A minibinder for a euryarchaeal methylated-DNA--protein-cysteine methyltransferase

The binder covers an arginine-rich surface on methylated-DNA--protein-cysteine methyltransferase, a DNA repair protein, here from Euryarchaeota. Two helical stretches, a pair of strands and nearby loops make up this patch. The binder is a helical protein of 82 residues.

Target sequence: MHRRIIRGGDEAVEVIEGGARFGLWYVHVRWSGTTVYQVRFSRIPISGPVPVALTQYLSGRIVDLSTLTCGSPPAGEHYARIYEEVQRIPYGETVTYGEVAERSGTTARVVGQALSRNMLPLIIPCHRVVARDGIGGFTPDPAIKADLLAMEQRGKRQSRRRTED

Starting binder sequence: QTLEEALDNLAYHGFDEEEVRKVVEAHRKNGGSEESIEKAYEEYKDEFAEYSENAIYLIFDYLAKNPDITEEEILEEFRKLR

A model of the two together, with the target as the first chain:
Amino acid sequence: MHRRIIRGGDEAVEVIEGGARFGLWYVHVRWSGTTVYQVRFSRIPISGPVPVALTQYLSGRIVDLSTLTCGSPPAGEHYARIYEEVQRIPYGETVTYGEVAERSGTTARVVGQALSRNMLPLIIPCHRVVARDGIGGFTPDPAIKADLLAMEQRGKRQSRRRTED
Amino acid sequence: QTLEEALDNLAYHGFDEEEVRKVVEAHRKNGGSEESIEKAYEEYKDEFAEYSENAIYLIFDYLAKNPDITEEEILEEFRKLR
């Protein structure tokens, strides 16, 4: 599926919409080149390409998705600082909402609000931000967050490349 | 997702040619459709490392969308990655 966004100059920027499977979910991605405008998890199948880095990540590989550019600006500078701190959380690691709040100069409540409004999950890896007493929320289903975290742990274990063989 | 991309993910996870053949056969034995993907994985999951689950789901999705590709064509493409 294709949808156009026209910005500046005489040429239209063609936005592609595609999907990749993650377990029983489909990840819908709207993007152009290396710029991603929306990521969402849905039960609805979709055909079409997504960035290769994203399918590699979803296959359980360790991939740095910061090579993809966020094409939807955050709502205000306050959220931008939060998303920047979240993007620094490495693959297979987690931090708490309170730790993100300290790093970004705000409160855990504001961090939770910013992450609930994240248009670019995976690229802004909000699933790596957890509560002190549990994994916390994730739209549309916290089970996706649990699965992403489990996949990342398996990927880290595998990256030691079977040194035990 | 292309066939090459799906097979590259399996190669990353250490699959050999026989394991790729088993994955293709598992999907097709169970009907080869989008609706049969979960059943195919559940039937064969104990034969594959847990970390390969997501890569297997991705190639199953490819096969469901491309029912006419043969096992030999898939294996030929996989051999190019080795």
């Amino acid at each position: 599926m294709h949808r156009r966004i026209i910005r500046g100059g005489d040429e239209a920027v063609e936005v592609i919409e595609g999907g990749a499977r993650f377990g029983l979910w489909y990840v819908h991605v709207r993007w152009s080149g290396t710029t991603v405008y929306q990521v969402r998890f849905s039960r609805i199948p979709i055909s079409g390409p997504v960035p290769v880095a994203l399918t590699q990540y979803l296959s359980g590989r360790i991939v740095d998705l910061s090579t993809l550019t966020c094409g939807s600006p955050p709502a205000g500078e306050h959220y931008a600082r939060i998303y920047e701190e979240v993007q620094r959380i490495p693959y297979g690691e987690t931090v708490t909402y309170g730790e993100v709040a300290e790093r970004s100069g705000t409160t855990a409540r504001v961090v939770g609000q910013a992450l609930s409004r994240n248009m670019l999950p995976l690229i802004i890896p909000c699933h790596r931000v957890v509560a002190r007493d549990g994994i916390g929320g994730f739209t549309p289903d916290p089970a996706i967050k649990a699965d992403l975290l489990a996949m990342e742990q398996r990927g880290k274990r595998q990256s030691r490349r079977r040194t035990e063989d | 997702q292309t066939l090459e991309e799906a097979l590259d993910n399996l190669a990353y996870h250490g699959f050999d040619e026989e394991e790729v053949r088993k994955v293709v056969e598992a999907h097709r034995k169970n009907g080869g459709s989008e609706e049969s993907i979960e059943k195919a994985y559940e039937e064969y999951k104990d034969e594959f490392a847990e970390y390969s689950e997501n890569a297997i789901y991705l190639i199953f999705d490819y096969l469901a969308k491309n029912p006419d590709i043969t096992e030999e064509e898939i294996l030929e493409e996989f051999r190019k990655l080795r």

All structures, and every shift in binding for better or worse, come from computation and have not been checked by experiment. Each mutant is built on and compared with the parent sequence, meaning the best design up to that point. Residues belong to the binder unless marked as the target's.

Mutant 1. Two mutations fall in helix 4: N to H at position 54 and D to Q at position 61. N54 rests against target F22, and D61 against target R21. Computed binding goes down sharply. The mutant cannot be placed reliably on the target, so its contacts are unknown. A bulkier ring at 54 or the loss of an acid beside an arginine could be responsible.

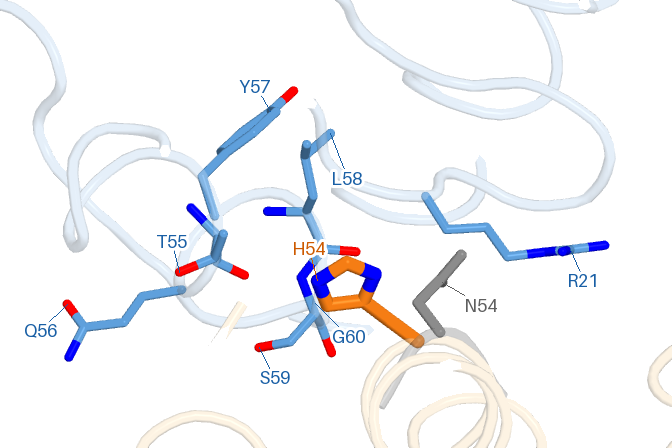
Position 54 on the parent's pose, with the old N in gray, the new H in orange and target residues including R21 and S59 in blue. Here and below, any dashes link polar atoms that lie close in one sampled model; the description keeps to bonds found in a majority of the models.

Mutant 2. K to E at position 65 reverses the charge of a helix 4 residue that only grazes target I46 and S47. The mutation is predicted to be highly deleterious, and no dependable complex emerges. Such light contacts do not explain so large a loss.

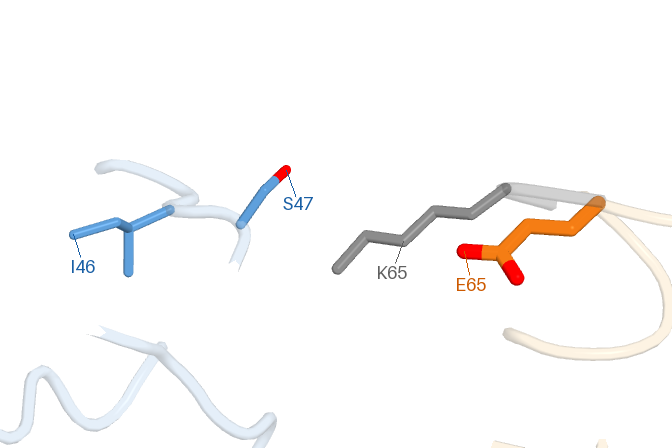
K to E at position 65, beside target I46 and S47.

Mutant 3. I to F at position 59 alters a helix 4 residue with no lasting contact with the target. Predicted affinity rises, and F59 joins the parent sequence. The phenylalanine makes no steady contact either, so the benefit may be indirect, perhaps through packing within the binder.

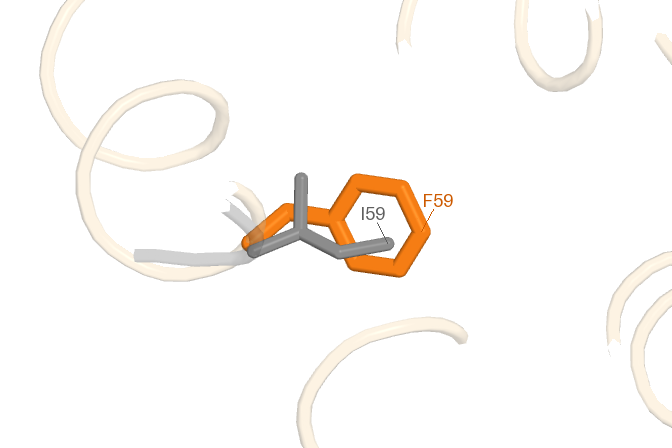
I to F at position 59, with no target residue near enough to draw.

Mutant 4. G to D at position 14 comes with L to Q at position 58. G14, in a loop, has no regular partner, while L58 in helix 4 lies against target R21, L58 and S59. The pair is strongly favored by the calculation, and both mutations are carried forward. D14 forms a salt bridge with target R162. Q58 still nestles against target R21 and S59 and adds hydrogen bonds to the backbone of target R21 and T55, which a leucine side chain cannot make. Nearby, N54 trades hydrogen bonds to the target backbone for packing against target S59 and M151. The new polar pairings probably help, though their shares cannot be separated.

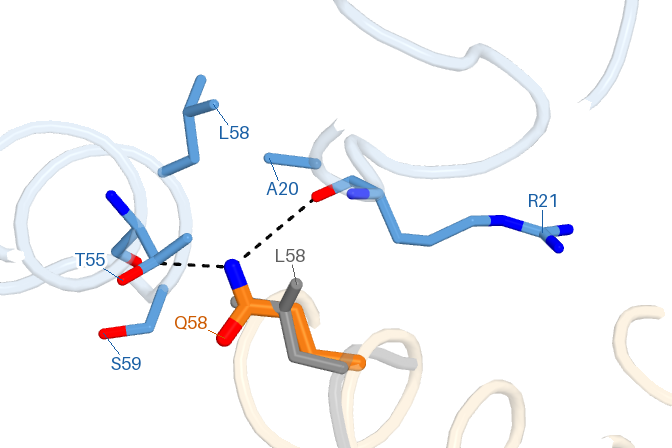
L to Q at position 58, among target R21, T55, L58 and S59.

Mutant 5. The mutations are E to V at position 5, in helix 1, and E to Q at position 34, in helix 3. E5 brushes target V52, and E34 hydrogen-bonds to target Y26. Together they are predicted to be neutral, so the parent sequence stays. V5 skims target T55 and Q34 keeps the hydrogen bond, suggesting that neither charge is essential.

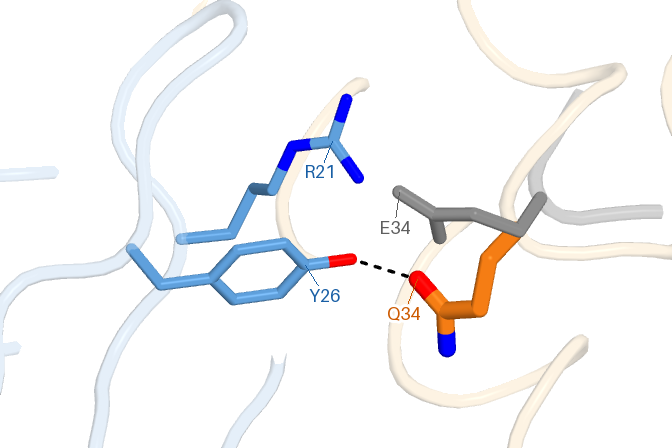
E to Q at position 34, near target R21 and Y26.

Mutant 6. Helix 4 takes Y to S at position 51 and Q to H at position 58. Y51 leans on target R154 and Q158, and Q58 bonds to the backbone of target R21 and T55. Predicted affinity falls steeply. S51 keeps the same neighbors, while H58 bonds to the backbone of target R21 and L58. Serine's smaller packing surface, the redirected hydrogen bond, or both may account for the loss.

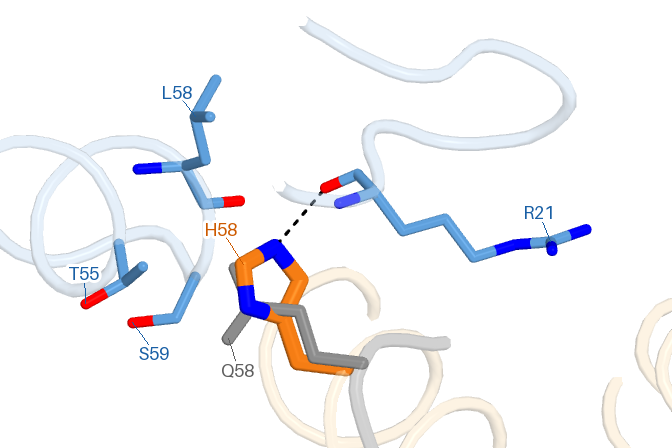
Q to H at position 58, with target R21, T55, L58 and S59.

Mutant 7. E to S at position 34 accompanies N to L at position 54. E34 bonds to target Y26, and N54 sits against target F22, S59 and M151. The combination is predicted to be very damaging. S34 loses the hydrogen bond, probably because it is too short. L54 keeps asparagine's packing partners, but E50, Y51 and E53 lose contacts with target R154, so leucine may also disturb how helix 4 sits.

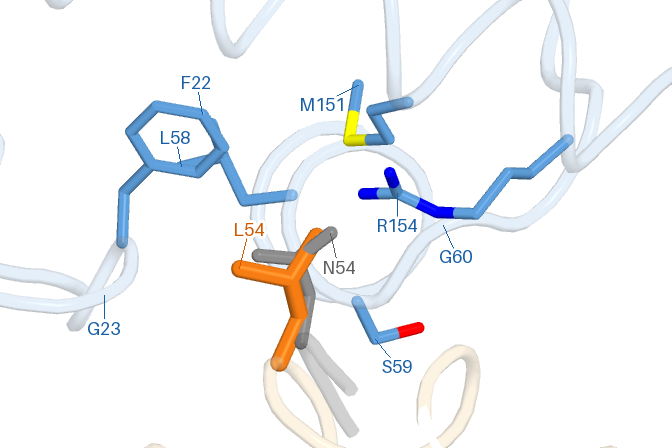
N to L at position 54, with target residues including F22, S59, M151 and R154.

Mutant 8. This mutant carries H to P at position 13 and E to D at position 50. H13, in helix 1, touches target G60 and hydrogen-bonds to target Q158 and the backbone of target S59. E50, in helix 4, bonds through its own backbone to target R154. Computed binding goes down a long way. These hydrogen bonds vanish, leaving P13 against target R162 and D50 just reaching target Q158. Proline may also distort the end of helix 1, since the Y12 backbone loses its bond to target R162.

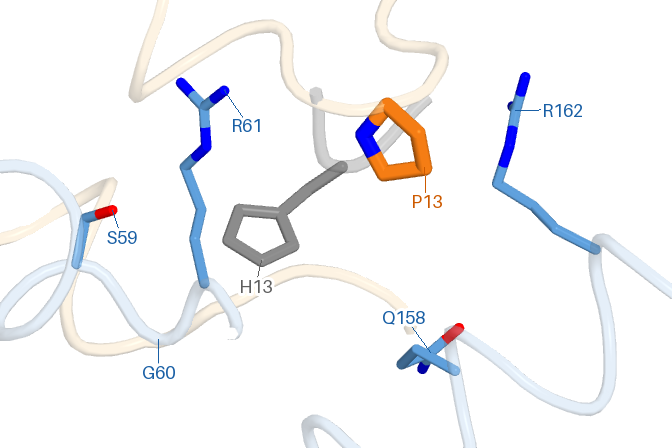
H to P at position 13, near target S59, G60, Q158 and R162.

Mutant 9. E to Y at position 50 is paired with N to R at position 54. The E50 backbone bonds to target R154, and N54 contacts target F22, S59 and M151. The mutant is heavily disfavored by the calculation, which finds no convincing bound arrangement. A long, positive side chain may fit poorly on this arginine-rich surface, although the tyrosine could contribute too.

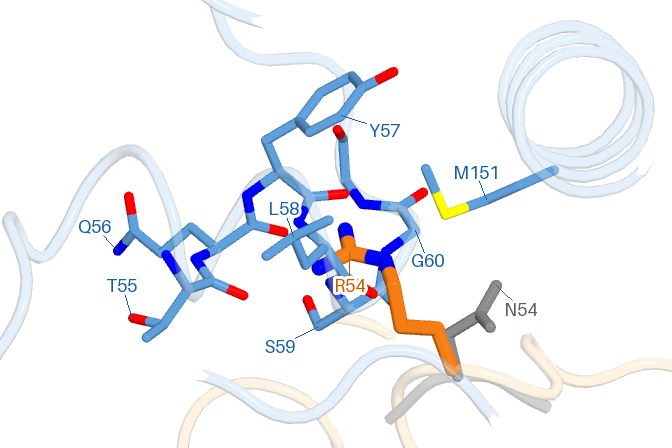
N to R at position 54, laid onto the parent's pose near target S59, R61 and M151.

Mutant 10. Two acids become amides: E to Q at position 5 and E to Q at position 50. E5 lightly contacts target V52, and the E50 backbone bonds to target R154. Predicted affinity is essentially unchanged, and the parent sequence is retained. Both contacts persist, which makes sense at position 50 because a backbone bond needs no side-chain charge.

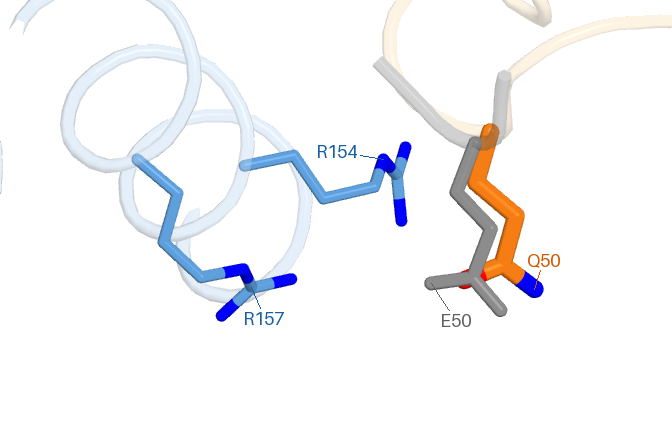
E to Q at position 50, beside target R154 and R157.

Mutant 11. Here the mutations are H to F at position 13 and E to G at position 50. H13 bonds to target S59 and Q158, and E50 to target R154. Computed binding goes down. F13 lies along target S59, G60 and R61 but lacks the ring nitrogens for histidine's hydrogen bonds. G50 has no steady contact, and Y51 and E53 let go of target R154, perhaps because glycine loosens the helix.

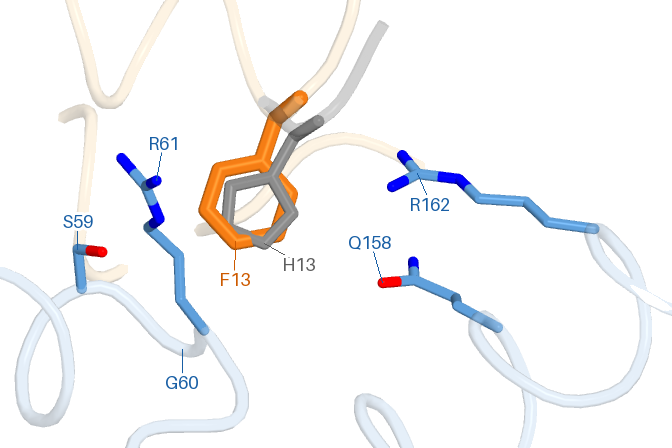
H to F at position 13, with target S59, G60, R61 and Q158.

Mutant 12. E to N at position 38, in helix 3, joins Y to F at position 51. E38 rests on target L24, and Y51 on target R154 and Q158. The pair is predicted to be tolerated, with no clear gain, and is not kept. Both new residues preserve the packing, suggesting that the tyrosine hydroxyl at 51 is dispensable.

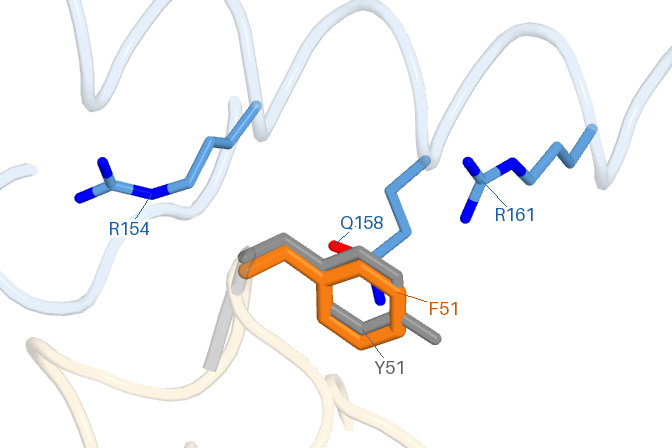
Y to F at position 51, near target R154, Q158 and R161.

Mutant 13. E to A at position 35 falls in helix 3, and A to E at position 49 in a loop. Neither original residue consistently touches the target. The mutations are predicted to be beneficial, and both enter the parent sequence. A35 still has no partner, whereas E49 makes a salt bridge with target R161. That bridge is a plausible cause, though neither mutation is tested alone.

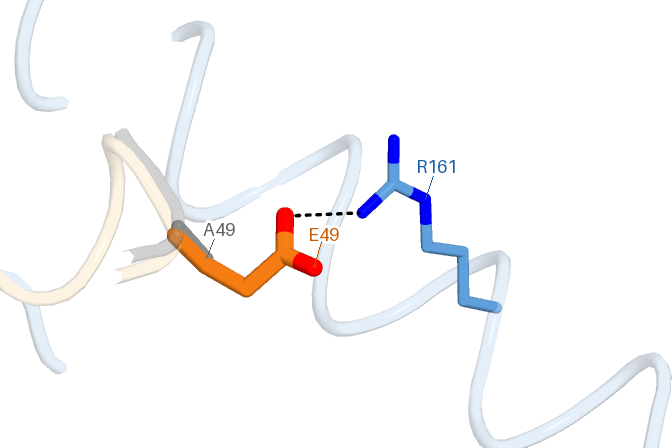
A to E at position 49, beside target R161.

Mutant 14. The sole mutation is H to D at position 13, where histidine touches target G60 and links target S59 and Q158. Predicted affinity falls markedly. D13 makes only glancing contact with target R162, and the bridge from E49 to target R161 is lost. Aspartate cannot donate a hydrogen bond as histidine can, and negative charge apparently does not compensate, even among arginines.

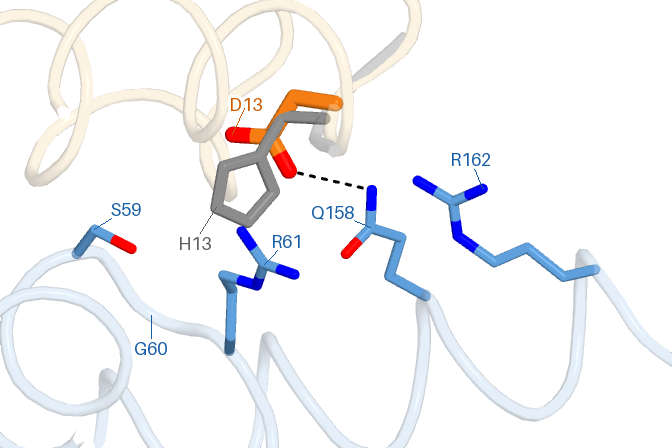
H to D at position 13, with target S59, G60, Q158 and R162.

Mutant 15. E to Q at position 50 returns, now with Q to M at position 58. E50 bonds to target R154, and Q58 to the backbone of target R21 and T55. This pair is predicted to be severely deleterious. Q50 merely packs against target R154, and M58 lies against target T55, L58 and S59 without hydrogen bonds. Since Q50 is tolerated in mutant 10, suspicion falls mainly on losing the amide at 58.

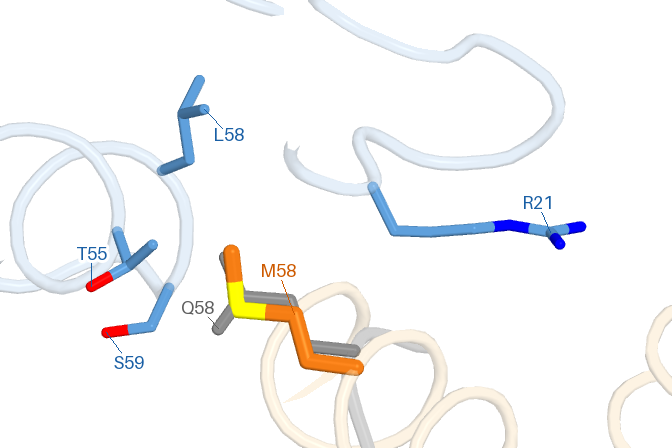
Q to M at position 58, among target R21, T55, L58 and S59.

Mutant 16. Helix 1 receives Y to F at position 12 and H to F at position 13. Y12 lies against target R61 and R162, bonding to the latter through both side chain and backbone, while H13 bonds to target S59 and Q158. The mutant is disfavored by the calculation. F12 keeps the backbone bond and its contact with target R61, and F13 touches target S59, G60, R61 and Q158. Packing seems unable to replace the lost side-chain hydrogen bonds.

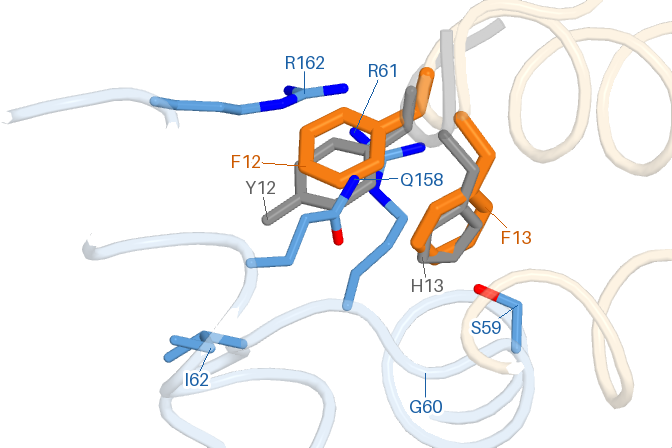
Y to F at position 12 and H to F at position 13, near target S59, R61, Q158 and R162.

Mutant 17. D to W at position 8, in helix 1, is combined with E to M at position 38. D8 forms a salt bridge with target R61, and E38 contacts target L24. Computed binding goes down drastically, and the binder's placement becomes uncertain. Position 38 accepts an uncharged residue in mutant 12, so swapping the salt bridge for a bulky ring is the likelier cause.

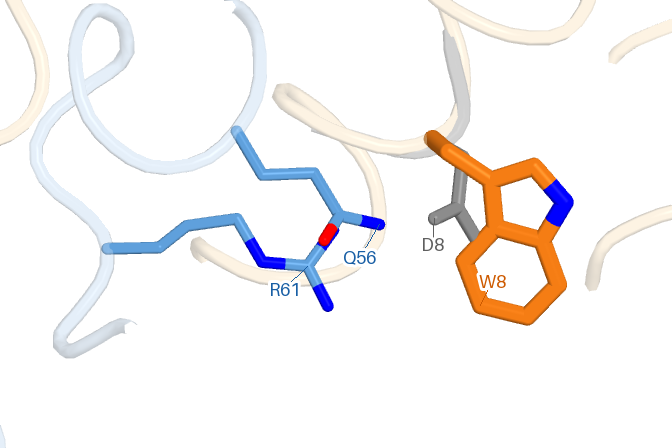
D to W at position 8, laid onto the parent's pose beside target Q56 and R61.

Mutant 18. Q to W at position 58 comes with K to N at position 65. In the parent sequence, Q58 bonds to the backbone of target R21 and T55, and K65 to that of target I46. Predicted affinity falls far, with no trustworthy model of the complex. Tryptophan may be too large for its site, and asparagine too short to reach the target loop.

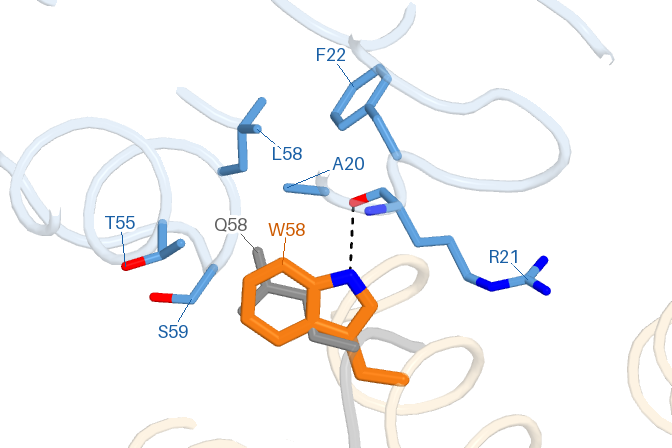
Q to W at position 58, with target residues including R21, F22, T55 and S59.

The best design overall is mutant 13, whose predicted affinity is far above that of the start. It carries G to D at position 14, E to A at position 35, A to E at position 49, L to Q at position 58 and I to F at position 59.

Final binder sequence: QTLEEALDNLAYHDFDEEEVRKVVEAHRKNGGSEASIEKAYEEYKDEFEEYSENAIYQFFDYLAKNPDITEEEILEEFRKLR

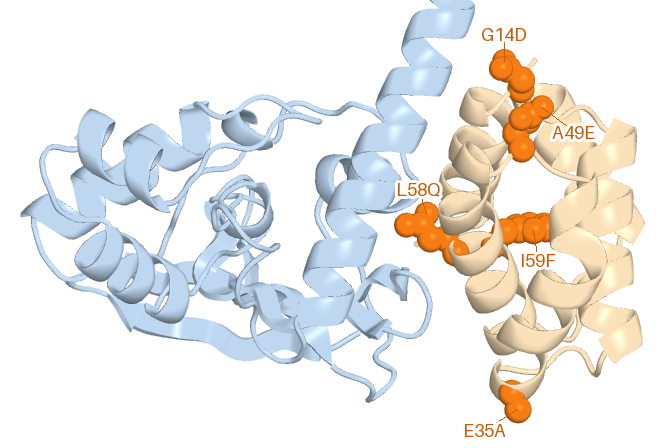
The final complex, with the target in pale blue, the binder in pale orange and side chains that differ from the start as orange spheres.

Against this target, the predictions favor well-placed hydrogen bonds from helices 1 and 4. Histidine suits position 13, where it links target Q158 to the backbone of target S59. Glutamine suits position 58, where it reaches the backbone of target R21 and T55. The calculations also favor keeping a small amide at 54, tyrosine at 12 and lysine at 65. Among these positions, only 13 and 65 are tested by single mutations, so the other preferences are less certain.

Around this center, the favored design sets acids against the target's arginines: D8 with target R61, D14 with target R162, E49 with target R161, E53 with target R154, and E34 and D61 with target R21. Phenylalanine is preferred over isoleucine at 59 despite making no steady target contact. Either tyrosine or phenylalanine serves at 51, and amides are tolerated at 5, 34, 38 and 50.

The predictions argue against trading the central hydrogen bonds for hydrophobic contact, placing bulky side chains at 8, 54 or 58, and putting proline at 13 or glycine at 50. They also caution against adding negative charge indiscriminately: even on this arginine-rich surface, an acid at 13 or 65 sharply lowers computed binding.